The binder, a nanobody, covers an exposed strand of its target, a Uma2 family endonuclease from Acidobacteriaceae, along with neighboring loops and a short helical stretch. All structures and binding effects here are computed, and none is measured.

Target sequence: MFPEDRIQVSDTRYRVADICVVKRSTPLETIIRTPPLLCIEILSPEDRMSRTQEKVDDYIQMGVQAVWVIDPRRRRAYVADRSVTLQPAEDVLTLEGTEIRVPVAEIFSELDEMDALG

Starting nanobody: QVQLVESGGGLVQAGGSLRLSCAASRRVFRILFQAWFRQAPGKEREFVAKIESSDGKTTYGDSVKGRFTISRDNAEYLVYLQMDSLKPEDTAVYYCAALIGLPLSDYYLLFTYWGQGTQVTVSS

Residues are numbered sequentially along each chain, without an antibody numbering scheme. Edits are always in the binder.

## Mutant 1

Binder S105 hydrogen-bonds to target R24 through backbone, Y108 pairs backbones with target V22 and packs against V22 and R24, and F111 rests on target I19. Does S105G/Y108W/F111Y damage binding?

Prediction: It doesn't; binding improves, and these edits carry forward.

G105 and W108 preserve the backbone bonds. W108 also bonds to the backbone of target R24 and reaches L28 and I31, while Y111 only grazes target D18 and I19. The larger ring plausibly covers more hydrophobic surface, though its contribution is not isolated.

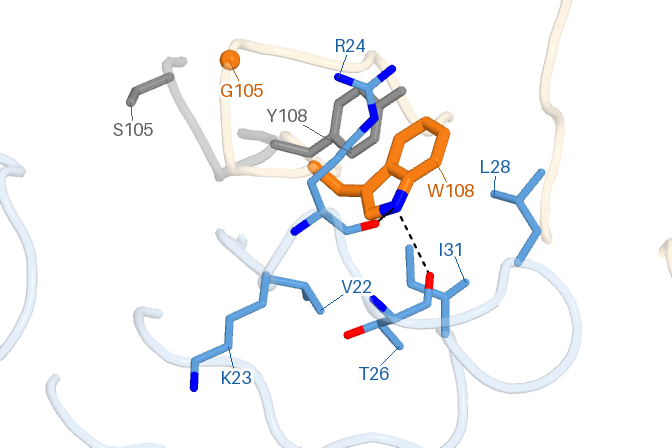
Y108W and S105G near target V22, R24, L28 and I31, with old side chains gray, new ones orange and target residues blue. Throughout, dashed lines are the polar contacts of just the one model drawn; the discussion ignores those that don't recur across predictions.

## Mutant 2

Binder D106 pairs backbones with target R24, and Y107 lies against target V21, V22, L37 and I100. Is D106S/Y107F an upgrade?

Prediction: No, more of a sidegrade, so neither edit stays.

S106 keeps the pairing and hydrogen-bonds to target E99, and F107 touches more neighbors. However, the pose shifts and binder E52 loses its salt bridge to target R33, so gains and losses may cancel.

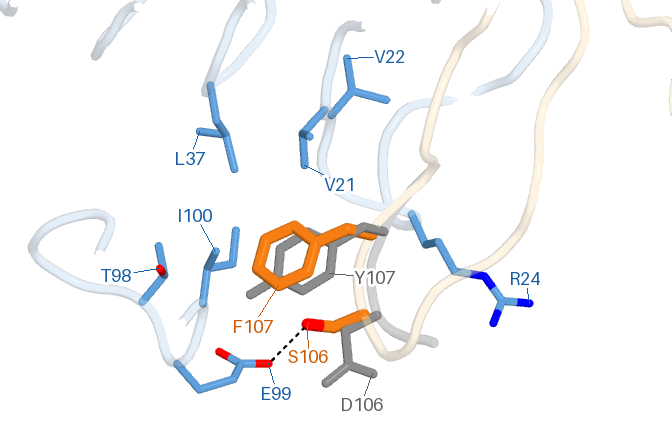
Y107F and D106S beside target V21, R24, L37 and E99.

## Mutant 3

Binder T59 has no steady contact, whereas Y107 and W108 both cover hydrophobic target side chains. How does T59E/Y107N/W108M fare against the best design so far?

Prediction: It fares worse.

No reliable pose emerges. Trading two aromatic rings for a small amide and a flexible chain probably sacrifices packing.

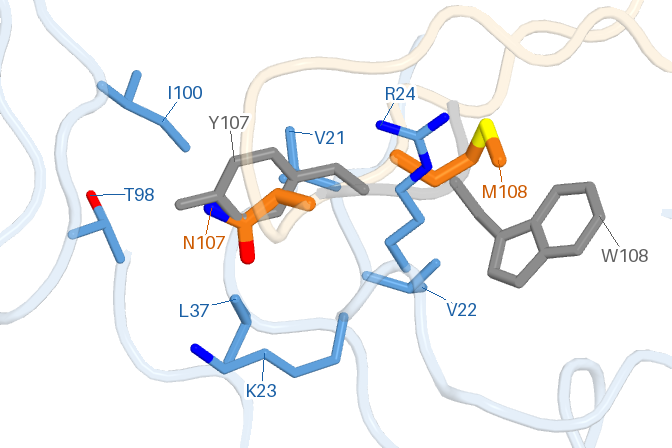
Y107N and W108M near target V21, R24, L37 and I100.

## Mutant 4

Binder K50 brushes target E4, W108 reaches target L28 and I31, and L110 pairs backbones with target C20 while touching C20, V22 and I31. What is the effect of K50N/W108M/L110F on binding?

Prediction: Strongly negative.

The binder cannot be placed confidently. Changing both CDR3 side chains that meet target I31 may spoil their fit, although K50N could contribute.

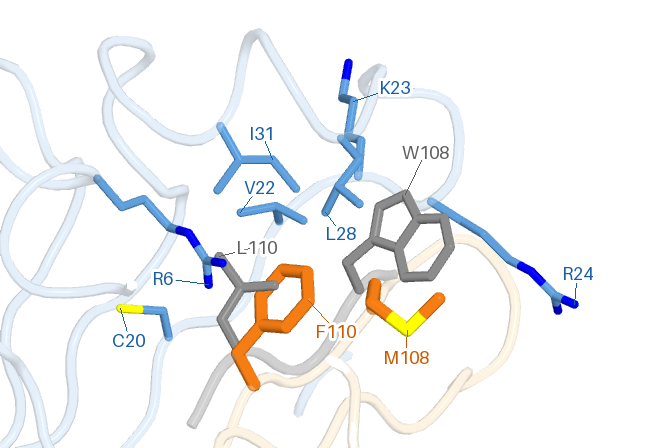
L110F and W108M near target C20, V22, L28 and I31.

## Mutant 5

Binder K57 sits near the like-charged target R33, T59 has no lasting contact, and L104 skims target R24. Does K57R/T59W/L104V hold the target more firmly?

Prediction: No, about as firmly, and the edits are dropped.

In a shifted pose, R57 grazes target E29, while W59 and V104 find no steady partner. These positions seem peripheral.

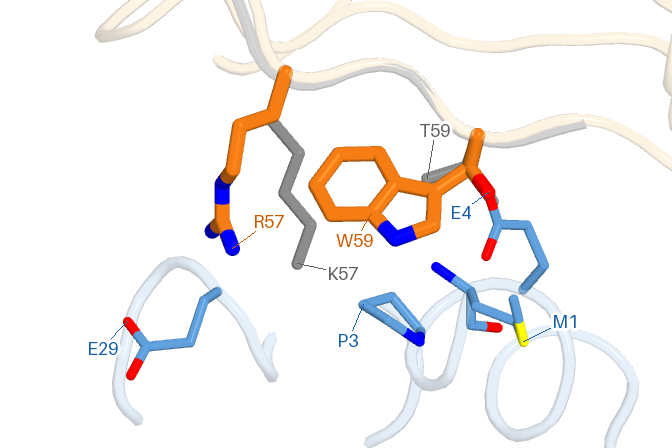
T59W and K57R near target M1, P3, E4 and E29, with the old binder laid onto the new pose.

## Mutant 6

Binder K57 neighbors target R33, P103 leans on target R24, and Y107 covers the target patch around L37. Does K57Y/P103A/Y107W damage binding?

Prediction: It does; binding suffers.

Y57 lacks steady contacts, A103 still meets target R24, and W107 spreads further, hydrogen-bonding to target E99. The pose shifts, and binder L32 leaves target I32. The contacts hardly explain the decline; losing proline's rigidity might.

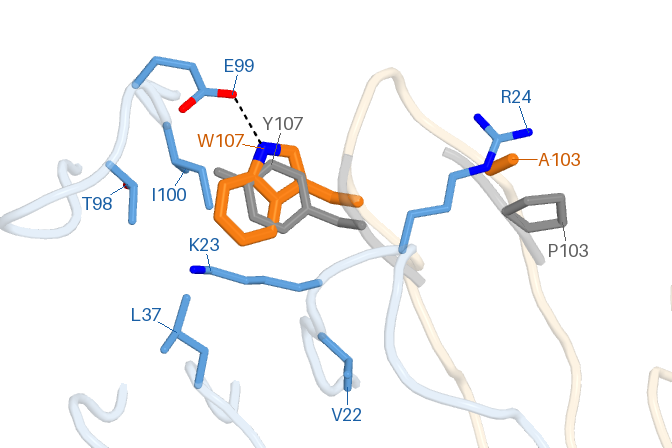
Y107W and P103A beside target R24, L37, E99 and I100.

## Mutant 7

Binder R30 has no regular partner, and L109 packs against target I19. Is R30T/L109P an upgrade?

Prediction: No, a large downgrade.

The modelled arrangement becomes uncertain. Proline restricts the backbone and lacks an amide hydrogen, so it likely distorts the segment whose residues 108 and 110 pair with the target strand.

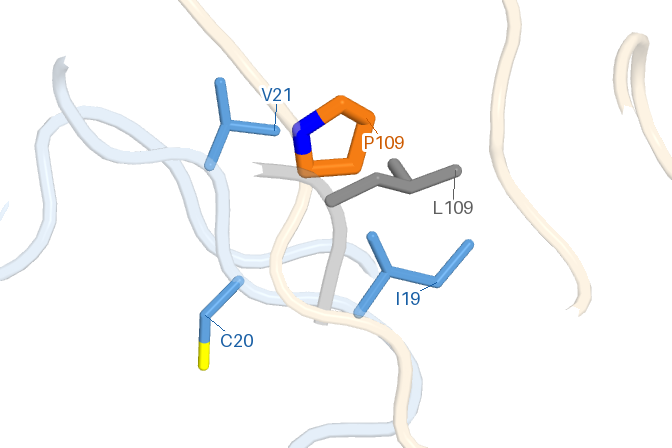
L109P beside target I19, C20 and V21.

## Mutant 8

Binder T59 makes no stable contact, P103 touches target R24, and L110 nestles among target C20, V22 and I31. How does T59I/P103F/L110V compare with the best design so far?

Prediction: It fares far worse.

There is no dependable pose to inspect. Valine may be too short to replace leucine, or phenylalanine may unsettle the loop.

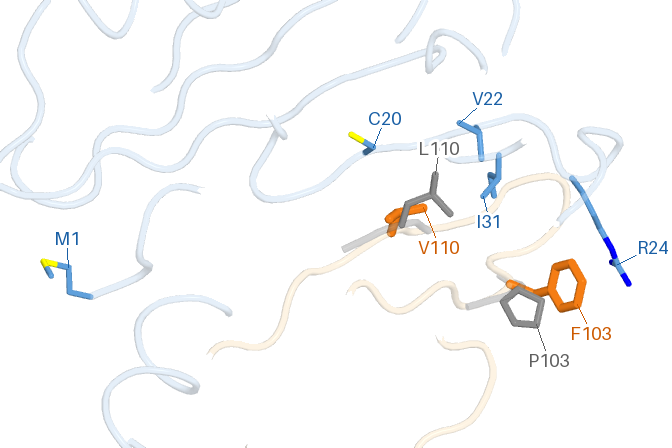
L110V and P103F near target C20, V22, R24 and I31.

## Mutant 9

Binder G101 has no steady contact, and T112 rests against target V16. What does G101V/T112A do to binding?

Prediction: The effect is positive, and both edits carry forward.

V101 and binder R30 now pack against target L28, although P103 eases away from target R24. A112 forms a backbone hydrogen bond with target D18. Added hydrophobic cover and longer strand pairing could both help.

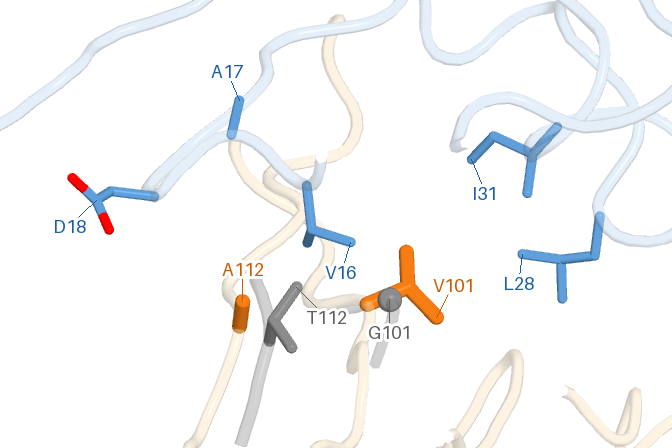
T112A and G101V beside target V16, D18 and L28.

## Mutant 10

Binder K57 remains near target R33, and Y111 now packs against target I19. Does K57Y/Y111F leave the target more firmly bound?

Prediction: No, about as firmly, so the best design so far stands.

The pose shifts, Y57 finds no partner, and F111 still covers target I19. Neither the hydroxyl at 111 nor the repulsion at 57 appears decisive.

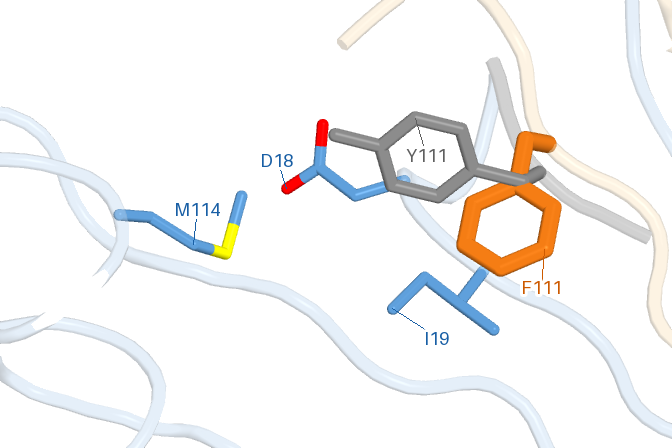
Y111F near target D18, I19 and M114.

## Mutant 11

Binder P103 grazes target R24, Y107 covers its hydrophobic patch and hydrogen-bonds to target E99, and A112 pairs with target D18. Does P103L/Y107F/A112P damage binding?

Prediction: It does; binding suffers badly.

No convincing pose is found. Y107F was tolerated alongside D106S, so suspicion falls on the proline changes: one could loosen the loop, and the other removes a backbone hydrogen-bond donor beside target D18.

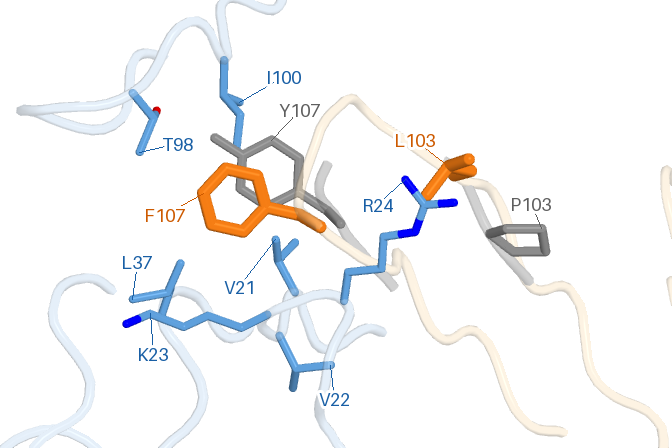
Y107F and P103L near target V21, R24, L37 and I100.

## Mutant 12

Binder F33 only brushes target V16 and I32, while L109 lies on target I19. Is F33L/L109I an upgrade?

Prediction: Yes, an upgrade, and both edits are kept.

The pose adjusts, with L33 settling against target I32 and I109 against target V21. Leucine may fit more snugly than the ring, and beta-branched isoleucine generally suits a strand.

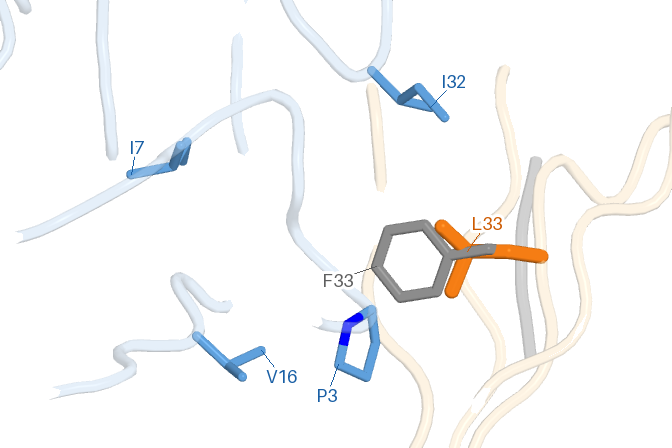
F33L near target P3, I7, V16 and I32.

## Mutant 13

Binder R30 touches target L28, D55 has no steady partner, and L99 skims target I32. How does R30N/D55S/L99I fare against the best design so far?

Prediction: It fares better, and all three edits carry forward.

N30 and S55 make no lasting contacts, but I99 packs against target R6, and binder F37 and K50 meet target I7. Closer packing on this target loop probably outweighs the lost contact.

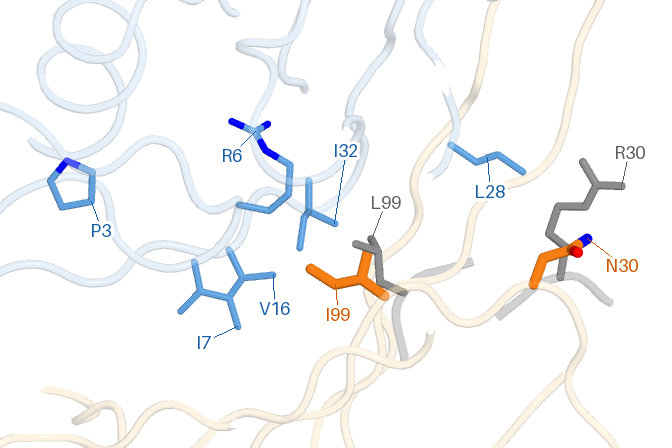
L99I and R30N near target R6, I7, L28 and I32.

## Mutant 14

Binder L32 packs against target I31 and I32, and P103 against target R24. What is the effect of L32F/P103A on binding?

Prediction: Negative.

Both replacements keep those partners, but binder F37 and K50 lose target I7, and K50 loses a salt bridge to target D5. A bulkier ring or a looser loop may disturb that side of the interface.

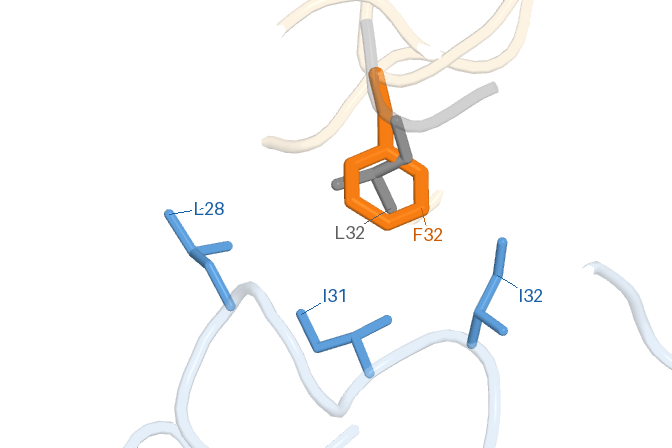
L32F beside target L28, I31 and I32.

## Mutant 15

Binder I109 touches target V21, L110 contacts target R6, C20 and I31, and Y111 covers target I19. Does I109V/L110F/Y111F bind the target more firmly?

Prediction: No, much less firmly.

V109 merely grazes target I19 and C20. F110 keeps its backbone bond but trades target R6 for V22, F111 stays on target I19, and binder F37 and K50 lose target I7. Since Y111F was tolerated with K57Y, altered fit at 109 or 110 is the likelier cause.

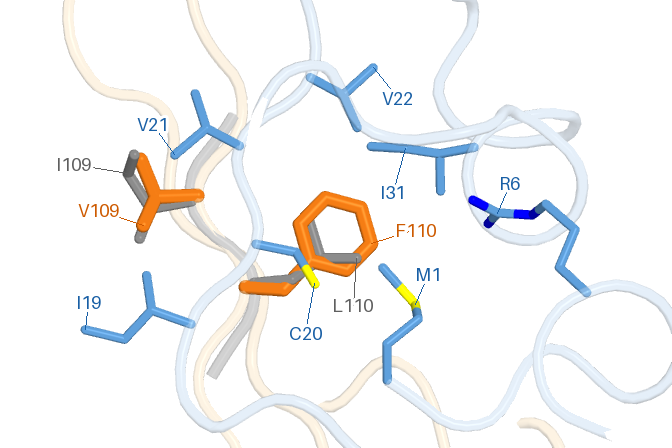
L110F and I109V near target R6, I19, C20, V21 and I31.

## What this target wants

Mutant 13 is the best design overall, with a confidently modelled interface and predicted binding far better than the start.

Final nanobody: QVQLVESGGGLVQAGGSLRLSCAASRRVFNILLQAWFRQAPGKEREFVAKIESSSGKTTYGDSVKGRFTISRDNAEYLVYLQMDSLKPEDTAVYYCAAIIVLPLGDYWILYAYWGQGTQVTVSS

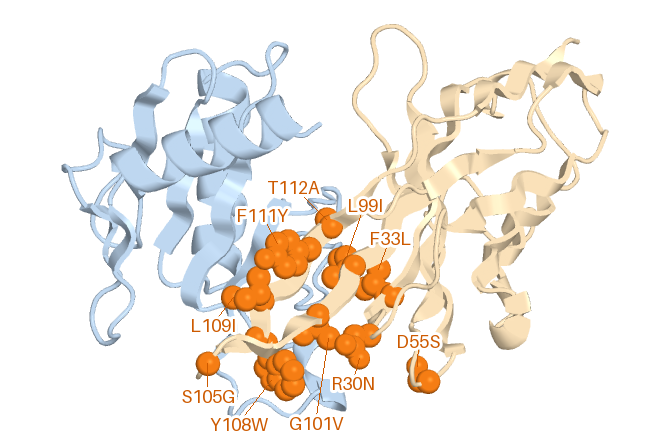
The final complex, with the target pale blue, the binder pale orange and side chains that differ from the start as orange spheres.

The predictions favor a CDR3 running along the target strand, with binder 106, 108, 110 and 112 pairing backbones with target R24, V22, C20 and D18. They favor tyrosine or phenylalanine at 107 over target V21, L37 and I100, tryptophan at 108 against target L28 and I31, and either tyrosine or phenylalanine at 111 on target I19.

Aliphatic side chains supply further packing: binder L32 on target I31 and I32, I99 and L110 on target R6, V101 on target L28, and I109 on target V21. Framework F37 and F47 cover target I7 and Y14, while binder K50 and E52 form salt bridges with target D5 and R33.

The predictions discourage proline at 109 or 112 and replacing P103, W108 or L110, though each was tried only alongside other edits. They favor fit over bulk, with the strand pairing and the packing on target I7 preserved.